Client: The target is a G5 domain-containing protein from Thermomonosporaceae: MRRTPALVLAAALLAASTSACGGGGGGTRPAAADAPKATPTATPRQIVLTVDGRRTTVTTTGRTVREVLAQANVRLGRFYLVKPGLDEPAVDMVRVRLLLSKPVTRKVKVDPPVRRRKNSRLAAWSEKVVKNGRPGEKLVTTAYVRGKKGKRIKAVVEQKVLRRPVARVVEVGPQPSSVGGEAARLNWPALAKCESGGRPNAVNPAGYYGLYQFSLQTWGSVGGTGLPSNAPAAEQTYRAQLLYNKVNGRWQGQWPHCGKYLFG

My starting binder is a nanobody: EVQLQESGGGLVQAGGSLRLSCAASGSTFSDKAMGWYRQAPGKQREVVAVIYPGGSTYYVDSVKGRFTISRDNAKNTVYLQMNSLKPEDTAVYYCNVGRGRGGGGYEWGKGTLVTVSS

Predicted starting complex, target first:
């Protein structure tokens, strides 16, 4: 996902723009019939001209961008971007951005996209990075421009990708909410209500976490990573059921006060 | 009986480093999650870092990139390397380990004070 950073501030600095009227260009008319050999005149052609996003088609005899803009009565202020450059040939199109400030170009990083793909051979609720990816780079040019209602705003006026990012690829395992069988049919909501008030993000400073108040030792013993309170509720329930099976239904050592509610 | 002893705390200026150690005696803990917690004055104890038997780790966001938890199973010891310390890291630091098969409670150390001056 590529997003231009929002630019926070427009300062109301009114720079006087000077408009330069370009002279008309193009091939000169040959001498009269009783004069020396006529010089060929430039052939009129159509070119697409875009000024601040407003697209027109113009007929021109100008060869360079400068000549085309002059013939089209486009006034350039003190600051502008033009493509191709003013002294370059105008072939198919000319693009102009009129600016209120000198443009500034910065090199910025482009974060790699993350692509996720399923891998049913991975353990439930696990992830595996299979490709680290690599950040890209781009040039971002900003300048102040006249926005809607005439306000001076800071905008991205040009971008150029220098290096494309390489995606990070993550494989993800299945995400079941239950282990099935007898354990899945027990009253896990009642246990959660007793242990945590049903809050998946509950934290007890004595070192117990989540819906079922897992200790970190217990969480790890059933394949959990990180904190139980940061895991989705479905994972917490899945792993509580794994724990029930791991201890062969001997819930008393795991939930001595609340575990009776599993059977209610 | 299981005993945990933290060491390596002290006074350090902001930007400095400390390495905490927690030696365990009375049992081998290579198959157990071990962690570091801290309690600042007037606050509840909070987890800082956890290392699981498989080597995966967890860090609270405020210390990511600055703190590293590690373990040496041969010495039955867990470490917390604390770099780029900030005054907000000032706390008593406790290590712990899970006790019992399948996840009972915790055994806690007695704590070591870390003070980070500005």
């Amino acid at each position: 996902m590529r997003r231009t950073p929002a630019l926070v501030l427009a300062a109301a600095l009114l720079a006087a723009s000077t408009s330069a009227c370009g002279g008309g260009g193009g091939g000169t008319r040959p001498a009269a019939a009783d004069a020396p050999k006529a010089t060929p005149t430039a052939t009129p052609r159509q070119i697409v001209l875009t000024v601040d996003g407003r697209r027109t088609t113009v007929t021109t005899t100008g060869r360079t961008v400068r000549e085309v803009l002059a013939q089209a009565n486009v006034r350039l202020g003190r600051f502008y971007l033009v493509k191709p450059g003013l002294d370059e040939p105008a072939v198919d199109m000319v693009r102009v951005r009129l600016l209120l400030s000198k443009p500034v170009t910065r090199k910025v990083k482009v974060d790699p996209p993350v692509r996720r793909r399923k891998n049913s051979r991975l353990a439930a609720w696990s992830e595996k990075v299979v490709k680290n990816g690599r950040p890209g780079e781009k040039l971002v040019t900003t300048a102040y421009v006249r926005g809607k209602k005439g306000k001076r705003i800071k905008a991205v006026v040009e971008q150029k990708v220098l290096r494309r990012p390489v995606a990070r690829v993550v494989e993800v395992g299945p995400q079941p909410s239950s282990v099935g069988g007898e354990a899945a049919r027990l009253n896990w909501p009642a246990l959660a209500k007793c242990e945590s008030g049903g809050r998946p993000n509950a934290v007890n400073p004595a070192g117990y976490y989540g819906l079922y108040q897992f200790s970190l030792q217990t969480w790890g013993s059933v394949g959990g990573t990180g904190l139980p309170s940061n895991a989705p509720a479905a994972e917490q329930t899945y792993r509580a059921q794994l724990l029930y099976n791991k201890v062969n239904g001997r819930w008393q050592g795991q939930w001595p006060h609340c575990g009776k509610y599993l059977f209610g | 009986e299981v005993q945990l002893q933290e060491s390596g705390g002290g006074l350090v200026q902001a930007g400095g480093s400390l390495r905490l150690s927690c030696a365990a005696s009375g049992s081998t803990f290579s198959d157990k999650a071990m962690g570091w917690y801290r309690q600042a004055p007037g606050k509840q104890r909070e987890v800082v870092a956890v290392i699981y038997p498989g080597g995966s780790t967890y860090y609270v966001d405020s210390v990511k990139g600055r703190f590293t938890i590690s373990r040496d199973n041969a010495k039955n010891t867990v470490y917390l390397q604390m770099n780029s310390l900030k005054p907000e890291d000032t706390a008593v630091y406790y290590c712990n380990v899970g006790r019992g098969r399948g996840g009972g409670g915790y055994e806690w150390g007695k704590g070591t004070l870390v003070t980070v001056s500005s």

Where does it sit?

Consultant: On a patch of helices and loops. Its CDR2 residues V50, Y52 and Y58 cover the target's L216, G220 and loop T225 to L227. CDR1 meets Q217, CDR3 reaches G207, S215, L216 and T218, and the framework touches P205, Y209 and L227. Numbering is sequential along each chain, not an antibody scheme, and every residue above 200 here is the target's. All the structures and outcomes are model predictions, untested by experiment.

Client: Is the V50F+Y52P+G104Y variant a weaker or stronger partner?

Consultant: Much weaker, the prediction says. In the parent sequence, meaning the best design so far, V50 rests against L216, Y52 lies over G220 and T225 and hydrogen-bonds to the G226 backbone, and the G104 backbone bonds to S215. The variant has no reliable placement. Proline cannot make tyrosine's bond, and two new rings may crowd the interface, but the three effects cannot be separated.

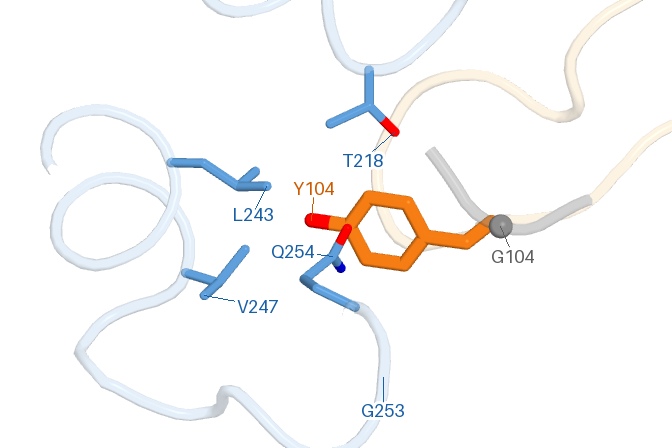
G104Y laid onto the parent pose near T218, L243, V247 and Q254, with old side chains gray, new ones orange and target residues blue in all close-ups. Here and below, any dashes link polar atoms that lie close in one sampled model; only those that persist from model to model count as bonds in the text.

Client: How does Y58L+Y106D affect the thermodynamic favourability of binding?

Consultant: It is predicted to drop sharply. Y58 lies against G226 and L227, while Y106 in CDR3 contacts G207, S215 and L216 and bonds to the backbones of G207 and L216. No dependable pose emerges. Both rings are gone, and a short, charged aspartate probably suits that uncharged surface poorly, though either substitution could be responsible.

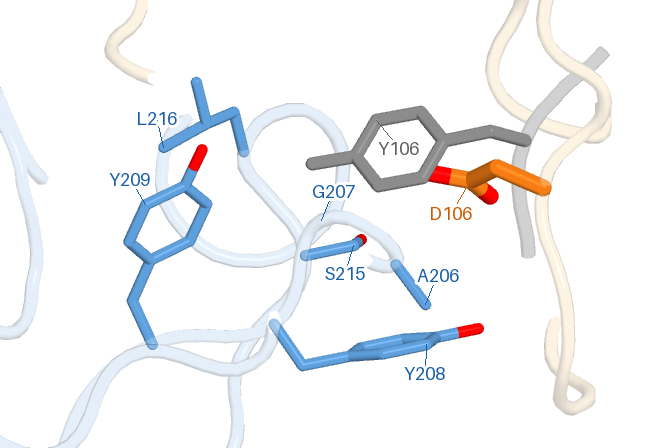
Y106D beside the target's G207, Y208, S215 and L216.

Client: Should I prioritize Y52R?

Consultant: No, predicted binding falls steeply, and the complex is left uncertain. Glycines such as G220 and G226 expose the target's backbone, where a flat ring can lie close. Arginine can donate hydrogen bonds, but its flexible, charged chain is probably a poor replacement for that ring.

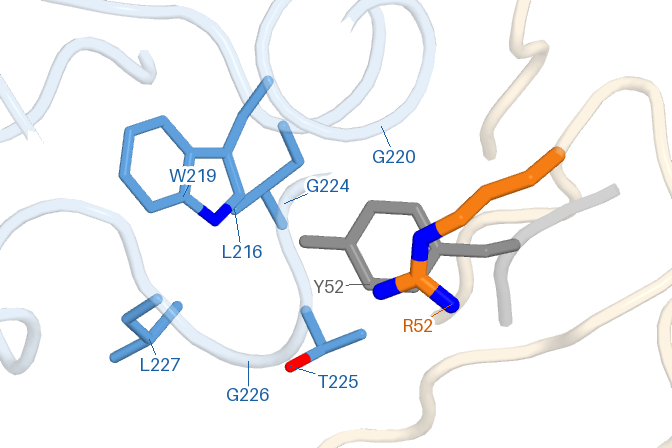
Y52R with the target's G220, T225 and G226.

Client: Describe how G98N binds compared with the parent sequence.

Consultant: Far more weakly, as modelled. G98 in CDR3 only grazes Q217, and with asparagine the nanobody finds no convincing position. The side chain may be too large or too polar there, or may disturb the loop's shape.

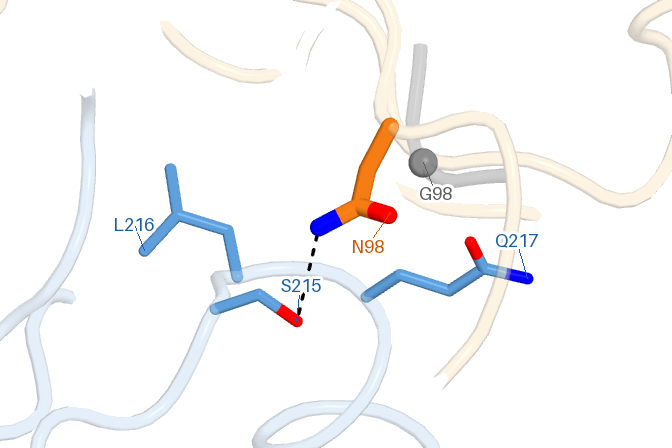
G98N near the target's S215, L216 and Q217.

Client: Is Y52L a gain, a loss or neutral?

Consultant: A large predicted loss, again without a trustworthy pose. Leucine is hydrophobic but has neither a flat face for G220 and T225 nor a hydroxyl for G226, so greasiness alone seems insufficient.

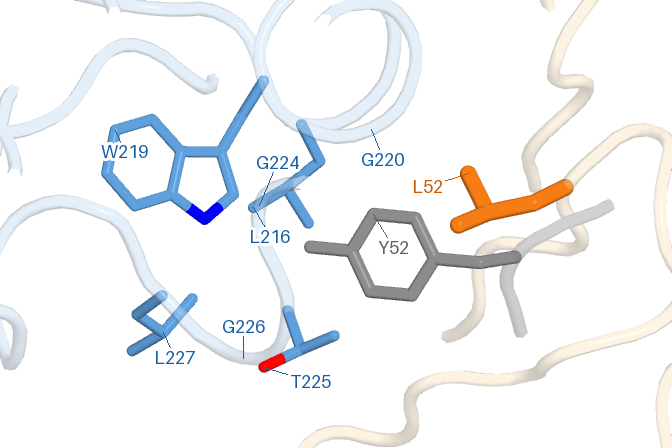
Y52L with the target's G220, T225 and G226.

Client: Is Y52F worse at binding than the parent sequence?

Consultant: Yes, it is predicted to be worse, though less severely than arginine or leucine, and its pose is also uncertain. Phenylalanine keeps the ring and lacks only the hydroxyl. I infer that both the ring and the bond to G226 contribute.

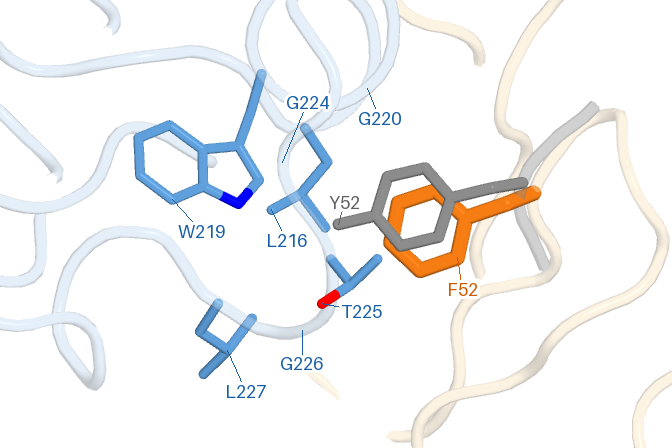
Y52F with the target's G220, T225 and G226.

Client: Is R101S+G104V a weaker or stronger partner?

Consultant: Much stronger, by prediction, and it becomes the parent sequence. In CDR3, R101 has no lasting contact, whereas S101 pairs backbone to backbone with Q254 and leans on W255. Position 104 trades its backbone bond to S215 for one to Y208, and the valine meets Q254 and P256. G102 and G103 give up their bonds to T218, but G100 gains bonds to S215, and Y52 now touches W219. The loop appears to settle differently, and neither substitution can take sole credit.

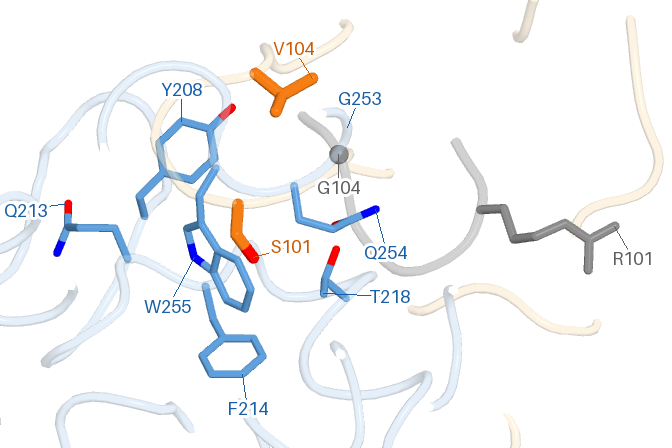
R101S+G104V near Y208, Q254 and W255, with the old binder laid onto the new pose.

Client: What does K32Y+Y52R do to the favourability of binding?

Consultant: The computed favourability goes down greatly, and no clear pose remains. In the parent sequence, K32 in CDR1 touches Q217, and Y52 spans W219, G220, T225 and G226. Y52R is already damaging alone and could explain this, so the effect of K32Y stays unknown.

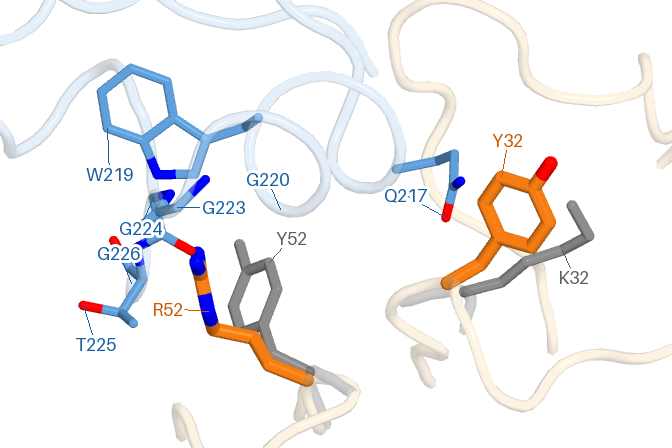
K32Y+Y52R laid onto the parent pose near Q217, W219, G220 and G226.

Client: Does S101H deserve priority?

Consultant: No, binding is expected to fall. Histidine touches Q254 but loses serine's backbone bond to it and the contact with W255. Neighbouring G100 also loses its bonds to S215 and T218. A small residue at 101 may let the loop lie closer to the target.

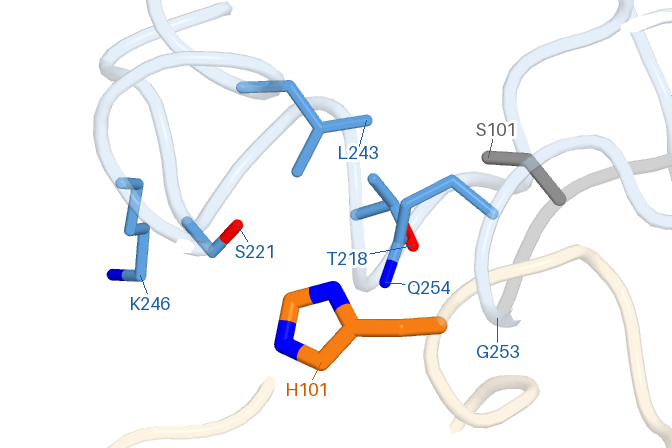
S101H near T218, G253 and Q254, with the old binder laid onto the new pose.

Client: How does V50L bind relative to the parent sequence?

Consultant: Much more weakly in the prediction, with no well-defined placement. V50 sits against L216, and leucine is similarly hydrophobic but longer and differently branched. That suggests a snug fit in which shape matters.

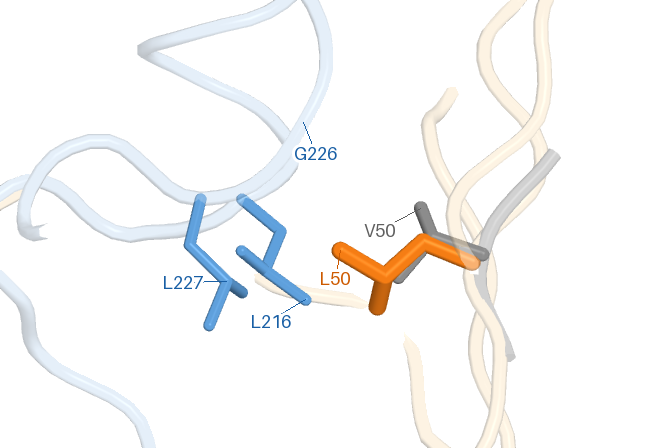
V50L beside the target's L216, G226 and L227.

Client: Label Y52F+S101R as gain, loss or neutral.

Consultant: Loss, predicted to be large. The nanobody shifts, and F52 keeps only the G220 contact, without the bond to G226. R101 holds nothing steadily, and G100 loses its bonds to S215 and T218. Both CDR2 and CDR3 appear to loosen, consistent with the earlier variants at these positions.

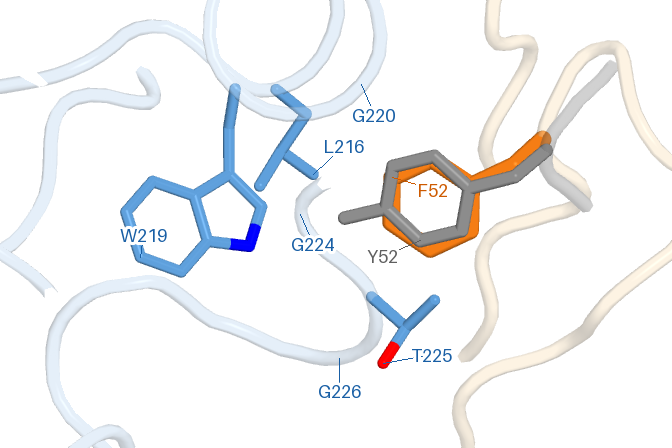
Y52F, from Y52F+S101R, with the target's W219, G220, T225 and G226.

Client: Is G102L+G103F+V104G worse at binding?

Consultant: No, it is predicted to be better, and all three carry forward into the parent sequence. Previously G102 makes a backbone bond with Q213 and G103 merely brushes Y208. In the shifted pose, L102 bonds through its backbone to T218 and nestles against L243 and K246, while F103 covers L243, V247, G253 and Q254. Position 104 gives up Y208, Q254 and P256 and just skims S215, and G100 loses its bonds to S215 and T218. Burying hydrophobic helix surface plausibly outweighs those losses, although no substitution is isolated.

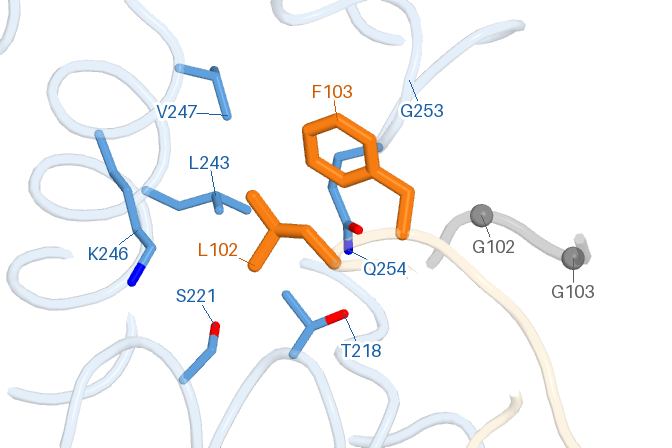
G102L+G103F near T218, L243, K246, V247 and Q254, with the old binder laid onto the new pose.

Client: Is K32R+F103Y+Y106H weaker or stronger?

Consultant: Far weaker, according to the model, which cannot place it reliably. In the parent sequence K32 hardly reaches Q217, F103 lies against L243 and V247, and Y106 bonds to the G207 and L216 backbones. A hydroxyl at 103 might be awkward on that greasy patch, and histidine may be too short to bond as Y106 does, but the cause is unresolved.

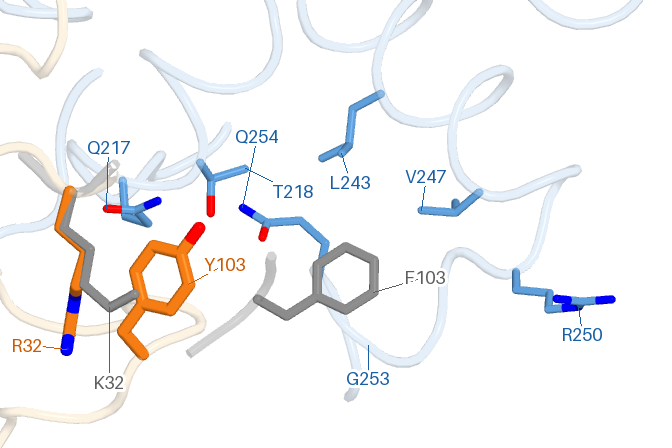
K32R+F103Y laid onto the parent pose near Q217, L243, V247 and Q254.

Client: How is the favourability of binding affected by G98A?

Consultant: It goes up in the prediction, and A98 joins the parent sequence. Where glycine scarcely meets Q217, alanine's methyl group sits against it, and framework W108 gains contact with A206. Given the asparagine result, there seems to be room for only a small side chain. Alanine may also steady the loop.

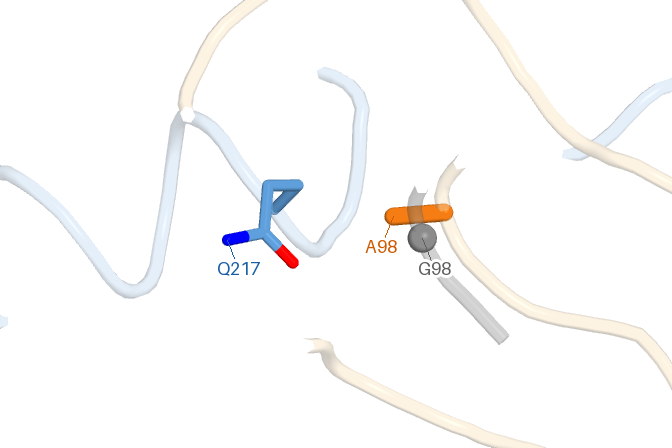
G98A beside the target's Q217.

Client: Should I prioritize D31E?

Consultant: There is no particular reason to, since predicted binding is about the same, and D31 stays. Either residue bonds from CDR1 to Q217 through its own backbone, which probably explains why a longer side chain matters little.

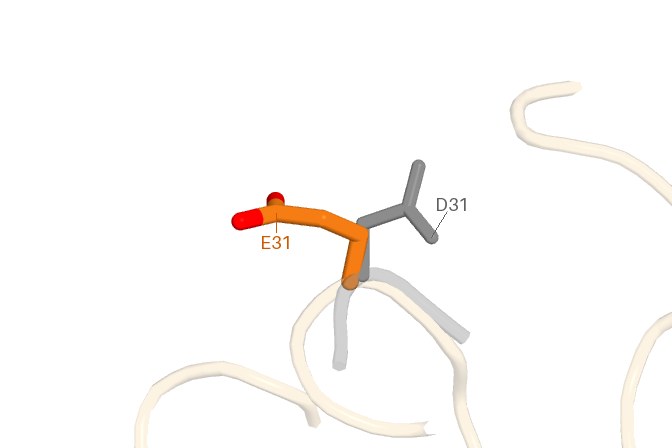
D31E, with no target residue close enough to be drawn.

Client: Which design is best overall?

Consultant: The one carrying G98A+R101S+G102L+G103F, with position 104 back at glycine: EVQLQESGGGLVQAGGSLRLSCAASGSTFSDKAMGWYRQAPGKQREVVAVIYPGGSTYYVDSVKGRFTISRDNAKNTVYLQMNSLKPEDTAVYYCNVARGSLFGGYEWGKGTLVTVSS

It is predicted to bind far better than the starting nanobody, with a confidently modelled interface.

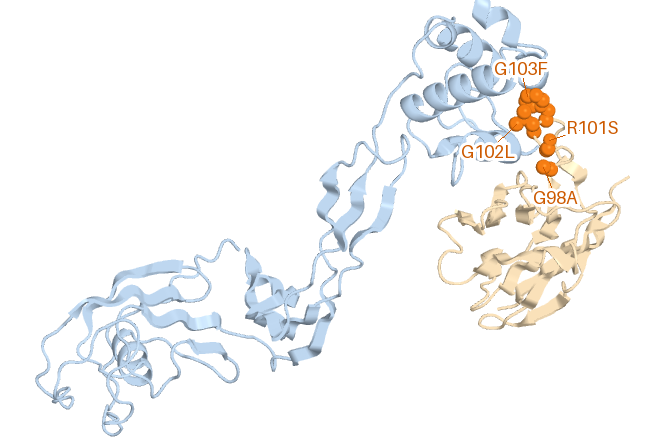
The final complex, with the target pale blue, the binder pale orange and side chains that differ from the start as orange spheres.

Client: So what does this target want from a binder?

Consultant: The predictions favor tyrosine at 52, with its ring over G220 and T225 and its hydroxyl available to the G226 backbone, and compact valine at 50 against L216. They also favor keeping Y58 by L227 and N230, and Y106 by G207 and L216, though those two change only in combinations.

Around Q217, they favor small residues, A98 and S101, with backbone bonds from D31, A33 and S101. Hydrophobic L102 and F103, introduced together with G104, suit the surface formed by T218, L243, V247 and Q254.

They argue against replacing Y52, even with phenylalanine, and against enlarging V50, putting asparagine at 98 or adding bulk at 101.